# Side chains at the interface of a minibinder and an esterase

The target was an acetyl xylan esterase domain-containing protein from Actinomycetes.

Target sequence: MTGALFPAVLGTEPLPTPDDYDEFWADALDRARRRSVAPRAVPVETLLTTIDVYDFSFAGSGGRTVTGWLRLPRQREGALPAVVHANGYGAGRLSPFDDLTWSSAGYAHLVVNTHGQGGGSTGHLLDGIEDPWNFYYRDVFVDVVRAVDAVRELDGVDASRVAMIGNSQGGGIALGVGAFAQGLAAVLAQSPFLTDAPTALQRAVQGPWTELRAYLTEHPERADAVARTLAYVDGVTSARHATAPGWISDGLADDICPPETTRTAIAAYAAPVLFREWPGAGHEAGGSRDMEAALRALRQRFAIG

Starting minibinder sequence: MTKEELEELSKKFLKMLKEVFASADDNEKDNYVYYSDLTEEQQEIFDKMYDSGAAPELHWKFVKKWREERK

The predicted pose of the binder on its target:
């Protein structure tokens, strides 16, 4: 409310938890889990000498093939801890060479594609946004929970030592997955998107929130349907159902995911959490300093080393 | 970080939390201790604790106890 830059096209209060939240997600996940995840890993020639990279696939929402990159340290002993990772809006899974840090640090690292995204694509937030059962992010959240299921089935992965990480869109997905994927050791989210949509719509200057603001400005009669749909995936709703300890951060100058939105989620977080704010930083939050902190946190958490 | 070093850092962190909560207005103490509201000295303690990888449960227990004492 204070510091609003734009009209309150979705009201001013955090979205309430839907009355049927538990039933909604139980139904979505039960349907997906009637199928085997059927994980498949096809080696990719990368010329890297210390990391094996696989074109990875598994069965997601509705039986759709979901792709990703699985990266393993080439020299490994025993069952590895795992990190499941989702990228920012429009990025997709990127290339086989992107993000070698976790596998270099001794983790099984699965980067999960977000269906239909890649090359900076846009419009995904609006896809099915008037109906929670057809909403794009309903399917994406299911896909990433099934990614966690898939890595837990892998030989050489310790199913009890799995973390979910991501920034921006991936941060919002991590919060959501942290509400449903039981037994996660950690949730790590930087500058989480999809969080406190009413506040975000009043403050975000650029990025995917502006797509939704434009839509609701043109179609104000749809606001109630949009609010109902978003309430199932909003990071504040997810935080109210958090099941795993969290390490969350943002930049105080973030004009894509306003820092006030993250504070709303932190205030609601239902599990142990630490929240670090980066004065002067934008959407990148702490950047490499957040990566270093994440590495140290998971090393301690998983008793590595 | 050794077990002993982590224990000392945890004591500093809990002392910091007590100081912050004792000095804040009661209505402002109901929720989370936000990094941007800390002094530079307090931020240094927070940073070390955050980087240690063990902080969420310690902070969580403190906040829950504080809220229960204020019911």

All structures and shifts in binding described here were predicted by computer, and none was measured.

## The binder's loops and first two helices

The first variant combined Y34R, F46Y and G53W in the binder. Tyr34 had rested against the target's Arg263, Ile266 and Phe275, and Phe46 against its Leu274, Phe275 and Arg276, while Gly53 had only grazed the surface. Together the changes were expected to reduce affinity, so the starting design was retained. Tyr46 gained a hydrogen bond to the target backbone and Trp53 met the target's Gln300 and Arg301, but Arg34 sat beside its positively charged Arg263. Repulsion was a plausible cost, though it was not tested separately.

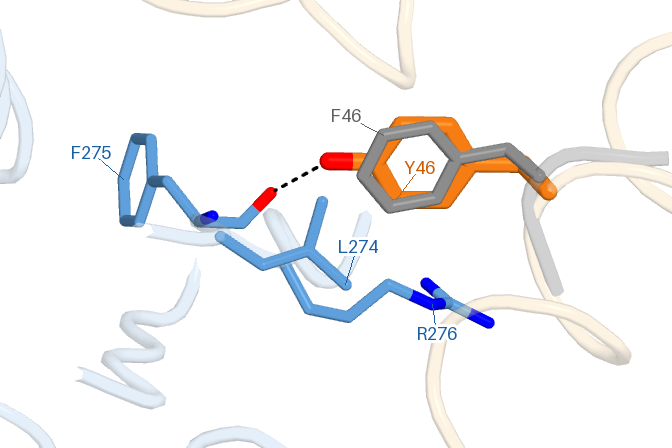
F46Y beside target Leu274, Phe275 and Arg276, with the old side chain gray, the new one orange and the target's residues blue. Here and below, any dashes link polar atoms that lie close in one sampled model; the discussion ignores those that don't recur across predictions.

A22D altered a position in the binder's first helix that had no lasting contact with the target. The change was expected to enhance affinity, and this variant became the best design so far. Asp22 made no steady contact either, so the interface offered no explanation.

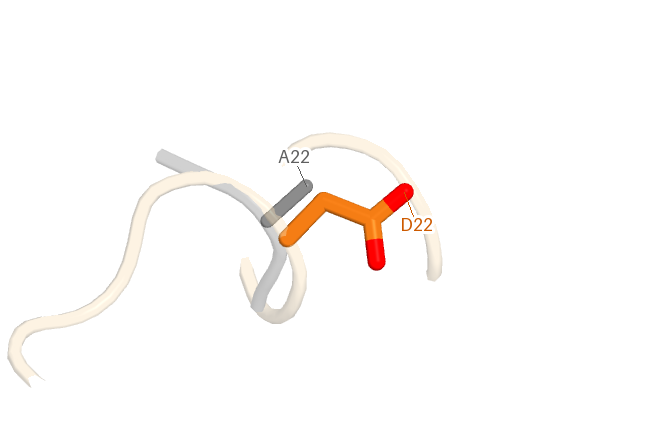
A22D, with no target residue near enough to be drawn.

G53Q added a side chain to a loop glycine that lay lightly against the target's Trp247, Ala293, Arg296, Ala297 and Gln300. Predicted affinity was greatly reduced, and glycine stayed. The binder could no longer be placed reliably on the target. The loop may have needed the backbone shapes that glycine adopts most easily.

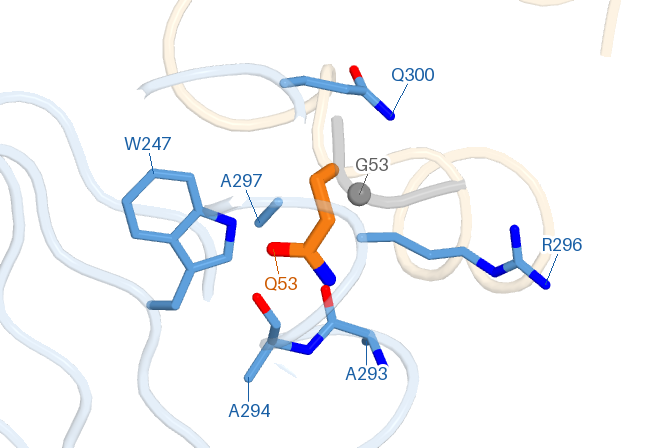
G53Q laid onto the earlier design's pose, near target Trp247, Arg296, Ala297 and Gln300.

D51N removed the charge from an aspartate in the second helix that had formed a salt bridge with target Arg289. It was expected to reduce affinity sharply and was dropped. Asn51 merely brushed target Arg296, the binder shifted, and its Asp37 lost a salt bridge to target Arg263. Since asparagine is about the size of aspartate, the missing charge was the likely cause.

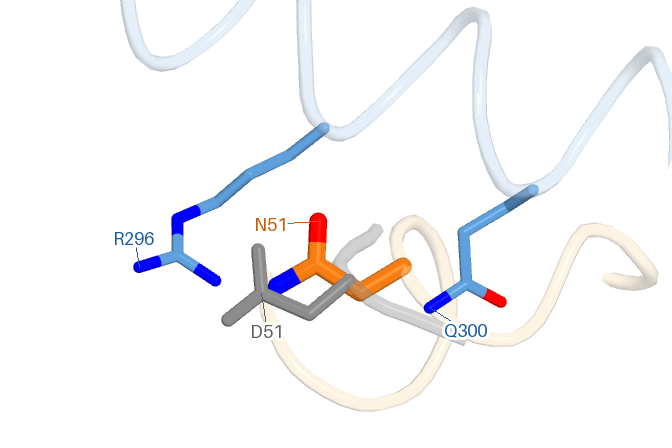
D51N near target Arg296 and Gln300, with the old binder laid onto the new pose.

## The loops and the third helix

Y34Q, A54I and W60M came together. Binder Tyr34 had covered the target's Arg263, Ile266, Phe275 and Glu277, the Ala54 backbone had hydrogen-bonded to target Trp247, and Trp60 had leaned on target Ala270, Ala271 and Pro272. A large reduction in affinity was expected, and none was kept. On the target, Gln34 held only Arg263, Ile54 touched Gln300, and Met60 no longer reached Ala270. Losing two aromatic rings probably cost buried surface, but no single change could be blamed.

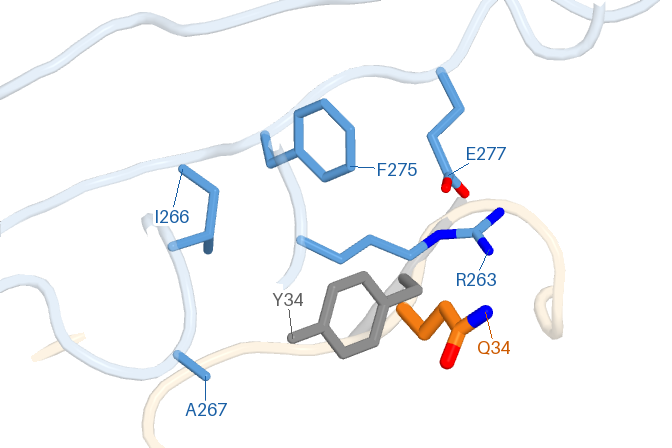
Y34Q among target Arg263, Ile266, Phe275 and Glu277.

G53W was then tried alone, at the glycine that skimmed target Trp247 and the helix around target Ala297. It was expected to reduce affinity and was set aside. Trp53 reached the target's Ala185, Ala186, Pro245, Ala297, Leu298 and Arg301, but binder Ser52 and Ala54 lost their backbone hydrogen bonds to target Gln300 and Trp247. The added packing apparently did not repay the disturbance to the loop. Tryptophan cost less than glutamine had, so bulk alone was an unlikely explanation.

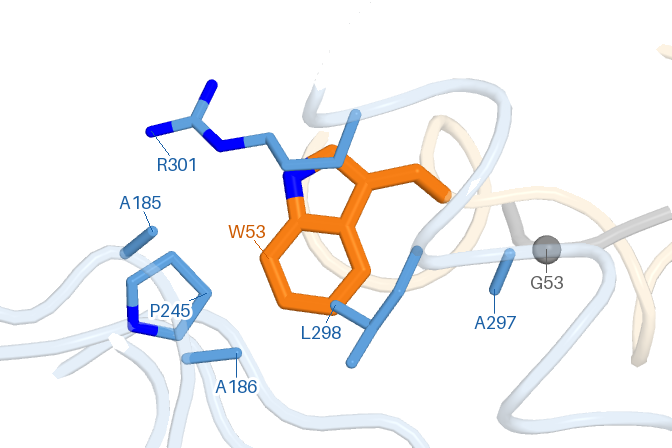
G53W near target Ala186, Pro245, Leu298 and Arg301, with the old binder laid onto the new pose.

Another variant carried Y34H, S36R and E57R. Beside the patch covered by binder Tyr34, Ser36 had hydrogen-bonded to target Arg263 and Glu277, while Glu57 had touched target Pro272 and paired with target Arg301. Expected affinity fell steeply, and the variant was discarded. No dependable bound arrangement emerged. Both new arginines replaced partners of target arginines, so charge repulsion may have compounded the loss of the tyrosine.

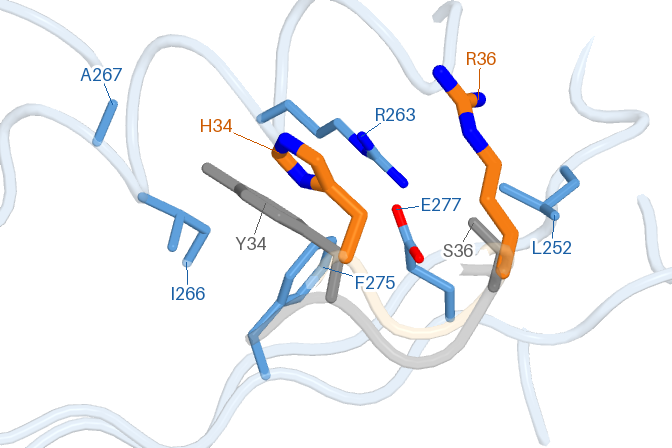
Y34H and S36R laid onto the earlier design's pose, near target Arg263, Ile266, Phe275 and Glu277.

A55V enlarged a residue early in the third helix that only just reached target Trp247 and Arg301. The prediction was for much reduced affinity, so alanine remained. Val55 made the same faint contacts, and binder Tyr34 lost touch with target Glu277, which hardly accounted for so large an effect. Valine branches close to the backbone and may have suited the helix less well.

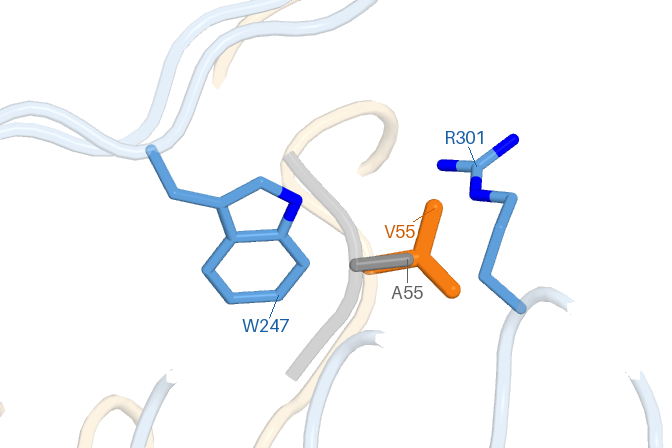
A55V next to target Trp247 and Arg301.

Y32G, Y34L and F46W changed three aromatic residues. Binder Tyr32 had lain across target Ile266 and the strand from Val273 to Phe275, bonding to the Phe275 backbone. Tyr34 had covered the adjoining patch, and Phe46 had met target Leu274 and Arg276. This set was expected to reduce affinity greatly and went no further. Trp46 touched target Leu274 and bonded to the strand's backbone, but Gly32 made no stable contact and Leu34 scarcely reached target Phe275. Binder Tyr35, Ser36 and Asp37 also lost polar contacts, suggesting that the whole loop had loosened.

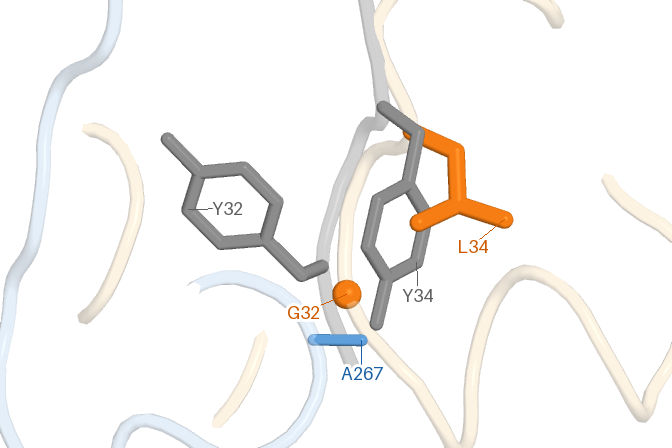
Y34L and Y32G near target Ala267, with the old binder laid onto the new pose.

W60V put a small, branched side chain in place of the ring that had rested on target Ala270, Ala271 and Pro272. Affinity was expected to drop substantially, and tryptophan was retained. Val60 touched target Pro245 instead, the binder moved, and its Tyr32 came away from target Phe275. Valine was probably too short to support the third helix in its former position.

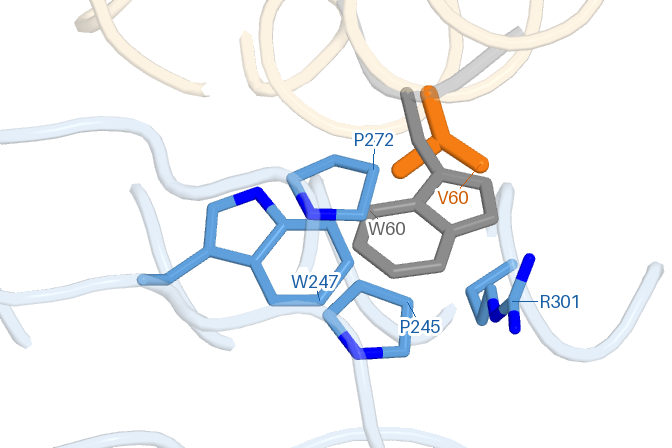
W60V near target Pro245, Trp247, Pro272 and Arg301, with the old binder laid onto the new pose.

## Around the target's Trp247 and Leu274

Y50H, D51E and P56I were tested as a group. Binder Tyr50 had contacted the target's Leu274, Arg276, Trp278 and Ala293 and hydrogen-bonded to its Asp290. Asp51 had paired with target Arg289, and Pro56 had sat against target Trp247 and Pro272 through Leu274. The group was expected to reduce affinity and was not adopted. His50 kept much of the packing without the hydrogen bond, Glu51 formed no salt bridge, and Ile56 met target Trp247, Leu274 and Ala297. The lost polar contacts may have contributed, and keeping the charge at position 51 had not been enough to keep its pairing.

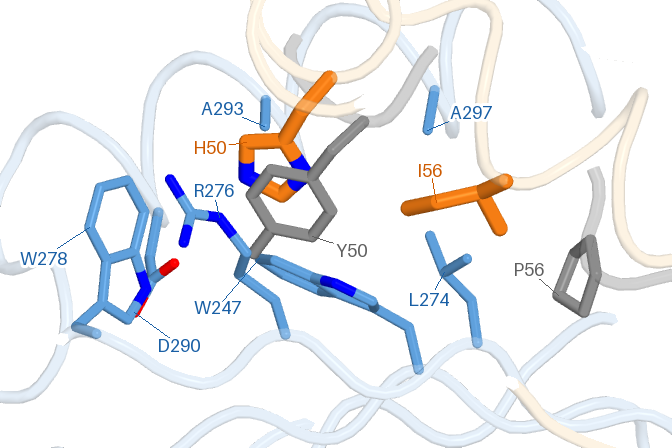
Y50H and P56I among target Trp247, Leu274, Arg276, Trp278 and Asp290.

D37Y, P56K and W60L replaced the binder's salt-bridge partner for target Arg263, its proline against target Trp247 and its tryptophan against target Pro272. A severe loss of affinity was predicted, leaving the best design so far unchanged. The binder's placement was too uncertain to assign contacts. Plausible causes included the lost salt bridge, a charged lysine on a largely nonpolar patch and the missing ring at position 60.

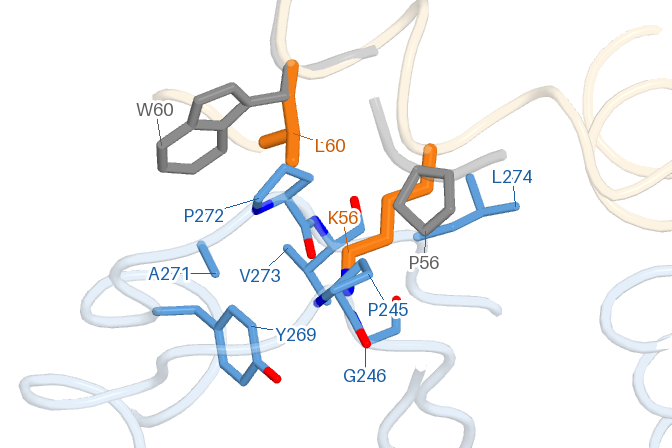
P56K and W60L laid onto the earlier design's pose, near target Pro245, Pro272, Val273 and Leu274.

Y32S, Y35F and W60F followed. Binder Tyr32 had lain along the target strand around Leu274, Tyr35 had touched target Arg276, Glu277 and Pro279 with hydrogen bonds to Arg276 and Glu277, and Trp60 had covered target Ala270 through Pro272. The combination was expected to enhance affinity, and all three changes joined A22D in the best design so far. Ser32 bonded to the backbone of target Val273 and Phe275. Phe35 lost the bond to target Arg276 but kept its backbone bond to target Glu277, and Phe60 settled on target Pro245, Pro272 and Val273. A small hydroxyl group beside the strand and a more compact ring may have fitted more closely, although the credit could not be divided.

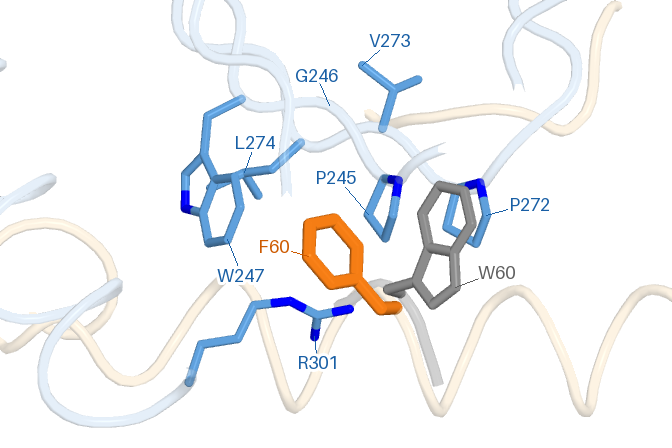
W60F near target Pro245, Trp247, Pro272 and Val273, with the old binder laid onto the new pose.

Y34N, F46M and R67M were made on this new background. Binder Tyr34 had contacted target Arg263, Ile266 and Phe275, Phe46 had met target Leu274 and Arg276, and Arg67 had brushed the target loop from Tyr269 to Pro272. The variant was expected to reduce affinity markedly and was not carried forward. It yielded no trustworthy complex. Every variant lacking Tyr34 had now fared worse, which suggested a role for its ring, though it was never changed alone.

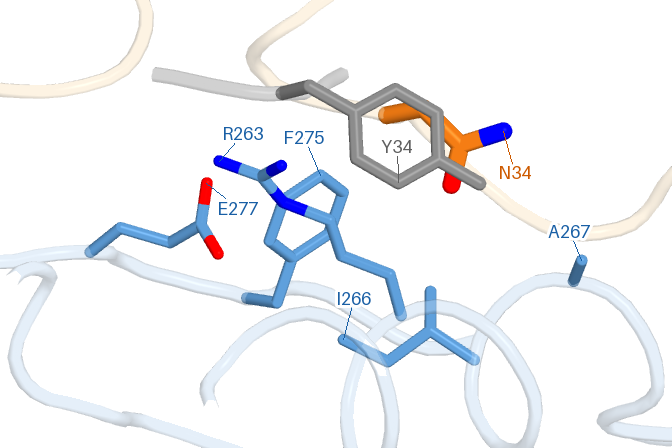
Y34N beside target Arg263, Ile266, Phe275 and Glu277.

P56F exchanged the proline, which now touched target Trp247, Leu274 and Ala297, for an aromatic residue. Enhanced affinity was predicted, making this the best design so far. Phe56 still met the target's Trp247 and Leu274 and extended to its Ala186, Pro245 and Arg301. Binder Asn31 also gained a backbone hydrogen bond with target Val273. The ring probably filled this mostly hydrophobic patch more completely than proline had.

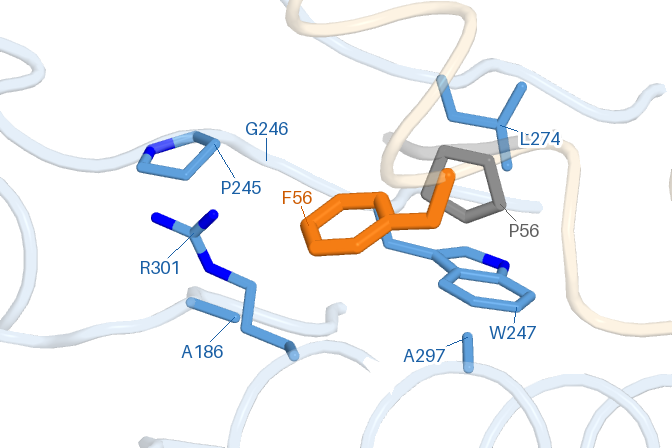
P56F among target Ala186, Pro245, Trp247, Leu274 and Arg301.

F56I swapped that ring, with its reach from target Leu274 to Ala186, for a branched aliphatic side chain. It was expected to reduce affinity by a wide margin, so phenylalanine stayed. Ile56 touched only target Trp247, Leu274 and Ala297, as proline had, and binder Asn31 lost its bond with target Val273. Hydrophobicity alone seemed insufficient without the length and flat face of the ring.

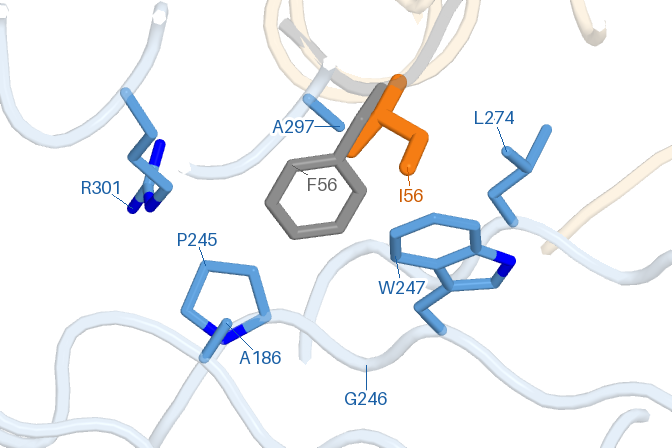
F56I among target Ala186, Pro245, Trp247, Leu274 and Ala297.

## The whole interface

The best design overall carried A22D, Y32S, Y35F, P56F and W60F, which together were expected to enhance affinity greatly over the start.

Final minibinder sequence: MTKEELEELSKKFLKMLKEVFDSADDNEKDNSVYFSDLTEEQQEIFDKMYDSGAAFELHFKFVKKWREERK

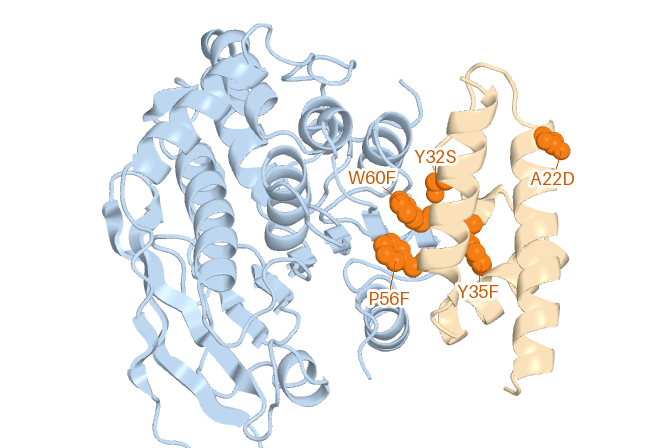
The final complex, with the target pale blue, the binder pale orange and the side chains that differ from the start as orange spheres.

The predictions favored a binder that covered the target strand from Val273 to Glu277, and the surfaces beside it, with aromatic rings. The clearest case was binder Phe56 against target Trp247 and Pro245. At binder position 60, phenylalanine or tryptophan appeared in the better designs, whereas every variant with a nonaromatic residue there fared much worse. Binder Tyr34, Phe46 and Tyr50 also carried the interface, though the evidence for them came from contacts and combined changes. Serine served at position 32, bonding to the target backbone, and the ring at position 35 could do without its hydroxyl.

Around this core, the favored design answered the target's arginines with acidic side chains: binder Asp37 faced Arg263, Asp47 faced Arg276 and Arg289, Asp51 faced Arg289, and Glu57 faced Arg301. Of these, only Asp51 was tested alone. Binder Ser36 added hydrogen bonds to target Arg263 and Glu277, and Asp22 was preferred for reasons the contacts did not reveal. The predictions favored keeping binder Gly53 and Ala55 small, and they argued against neutralizing Asp51, placing positive charges near the target's arginines, or trading the rings at positions 56 and 60 for aliphatic side chains.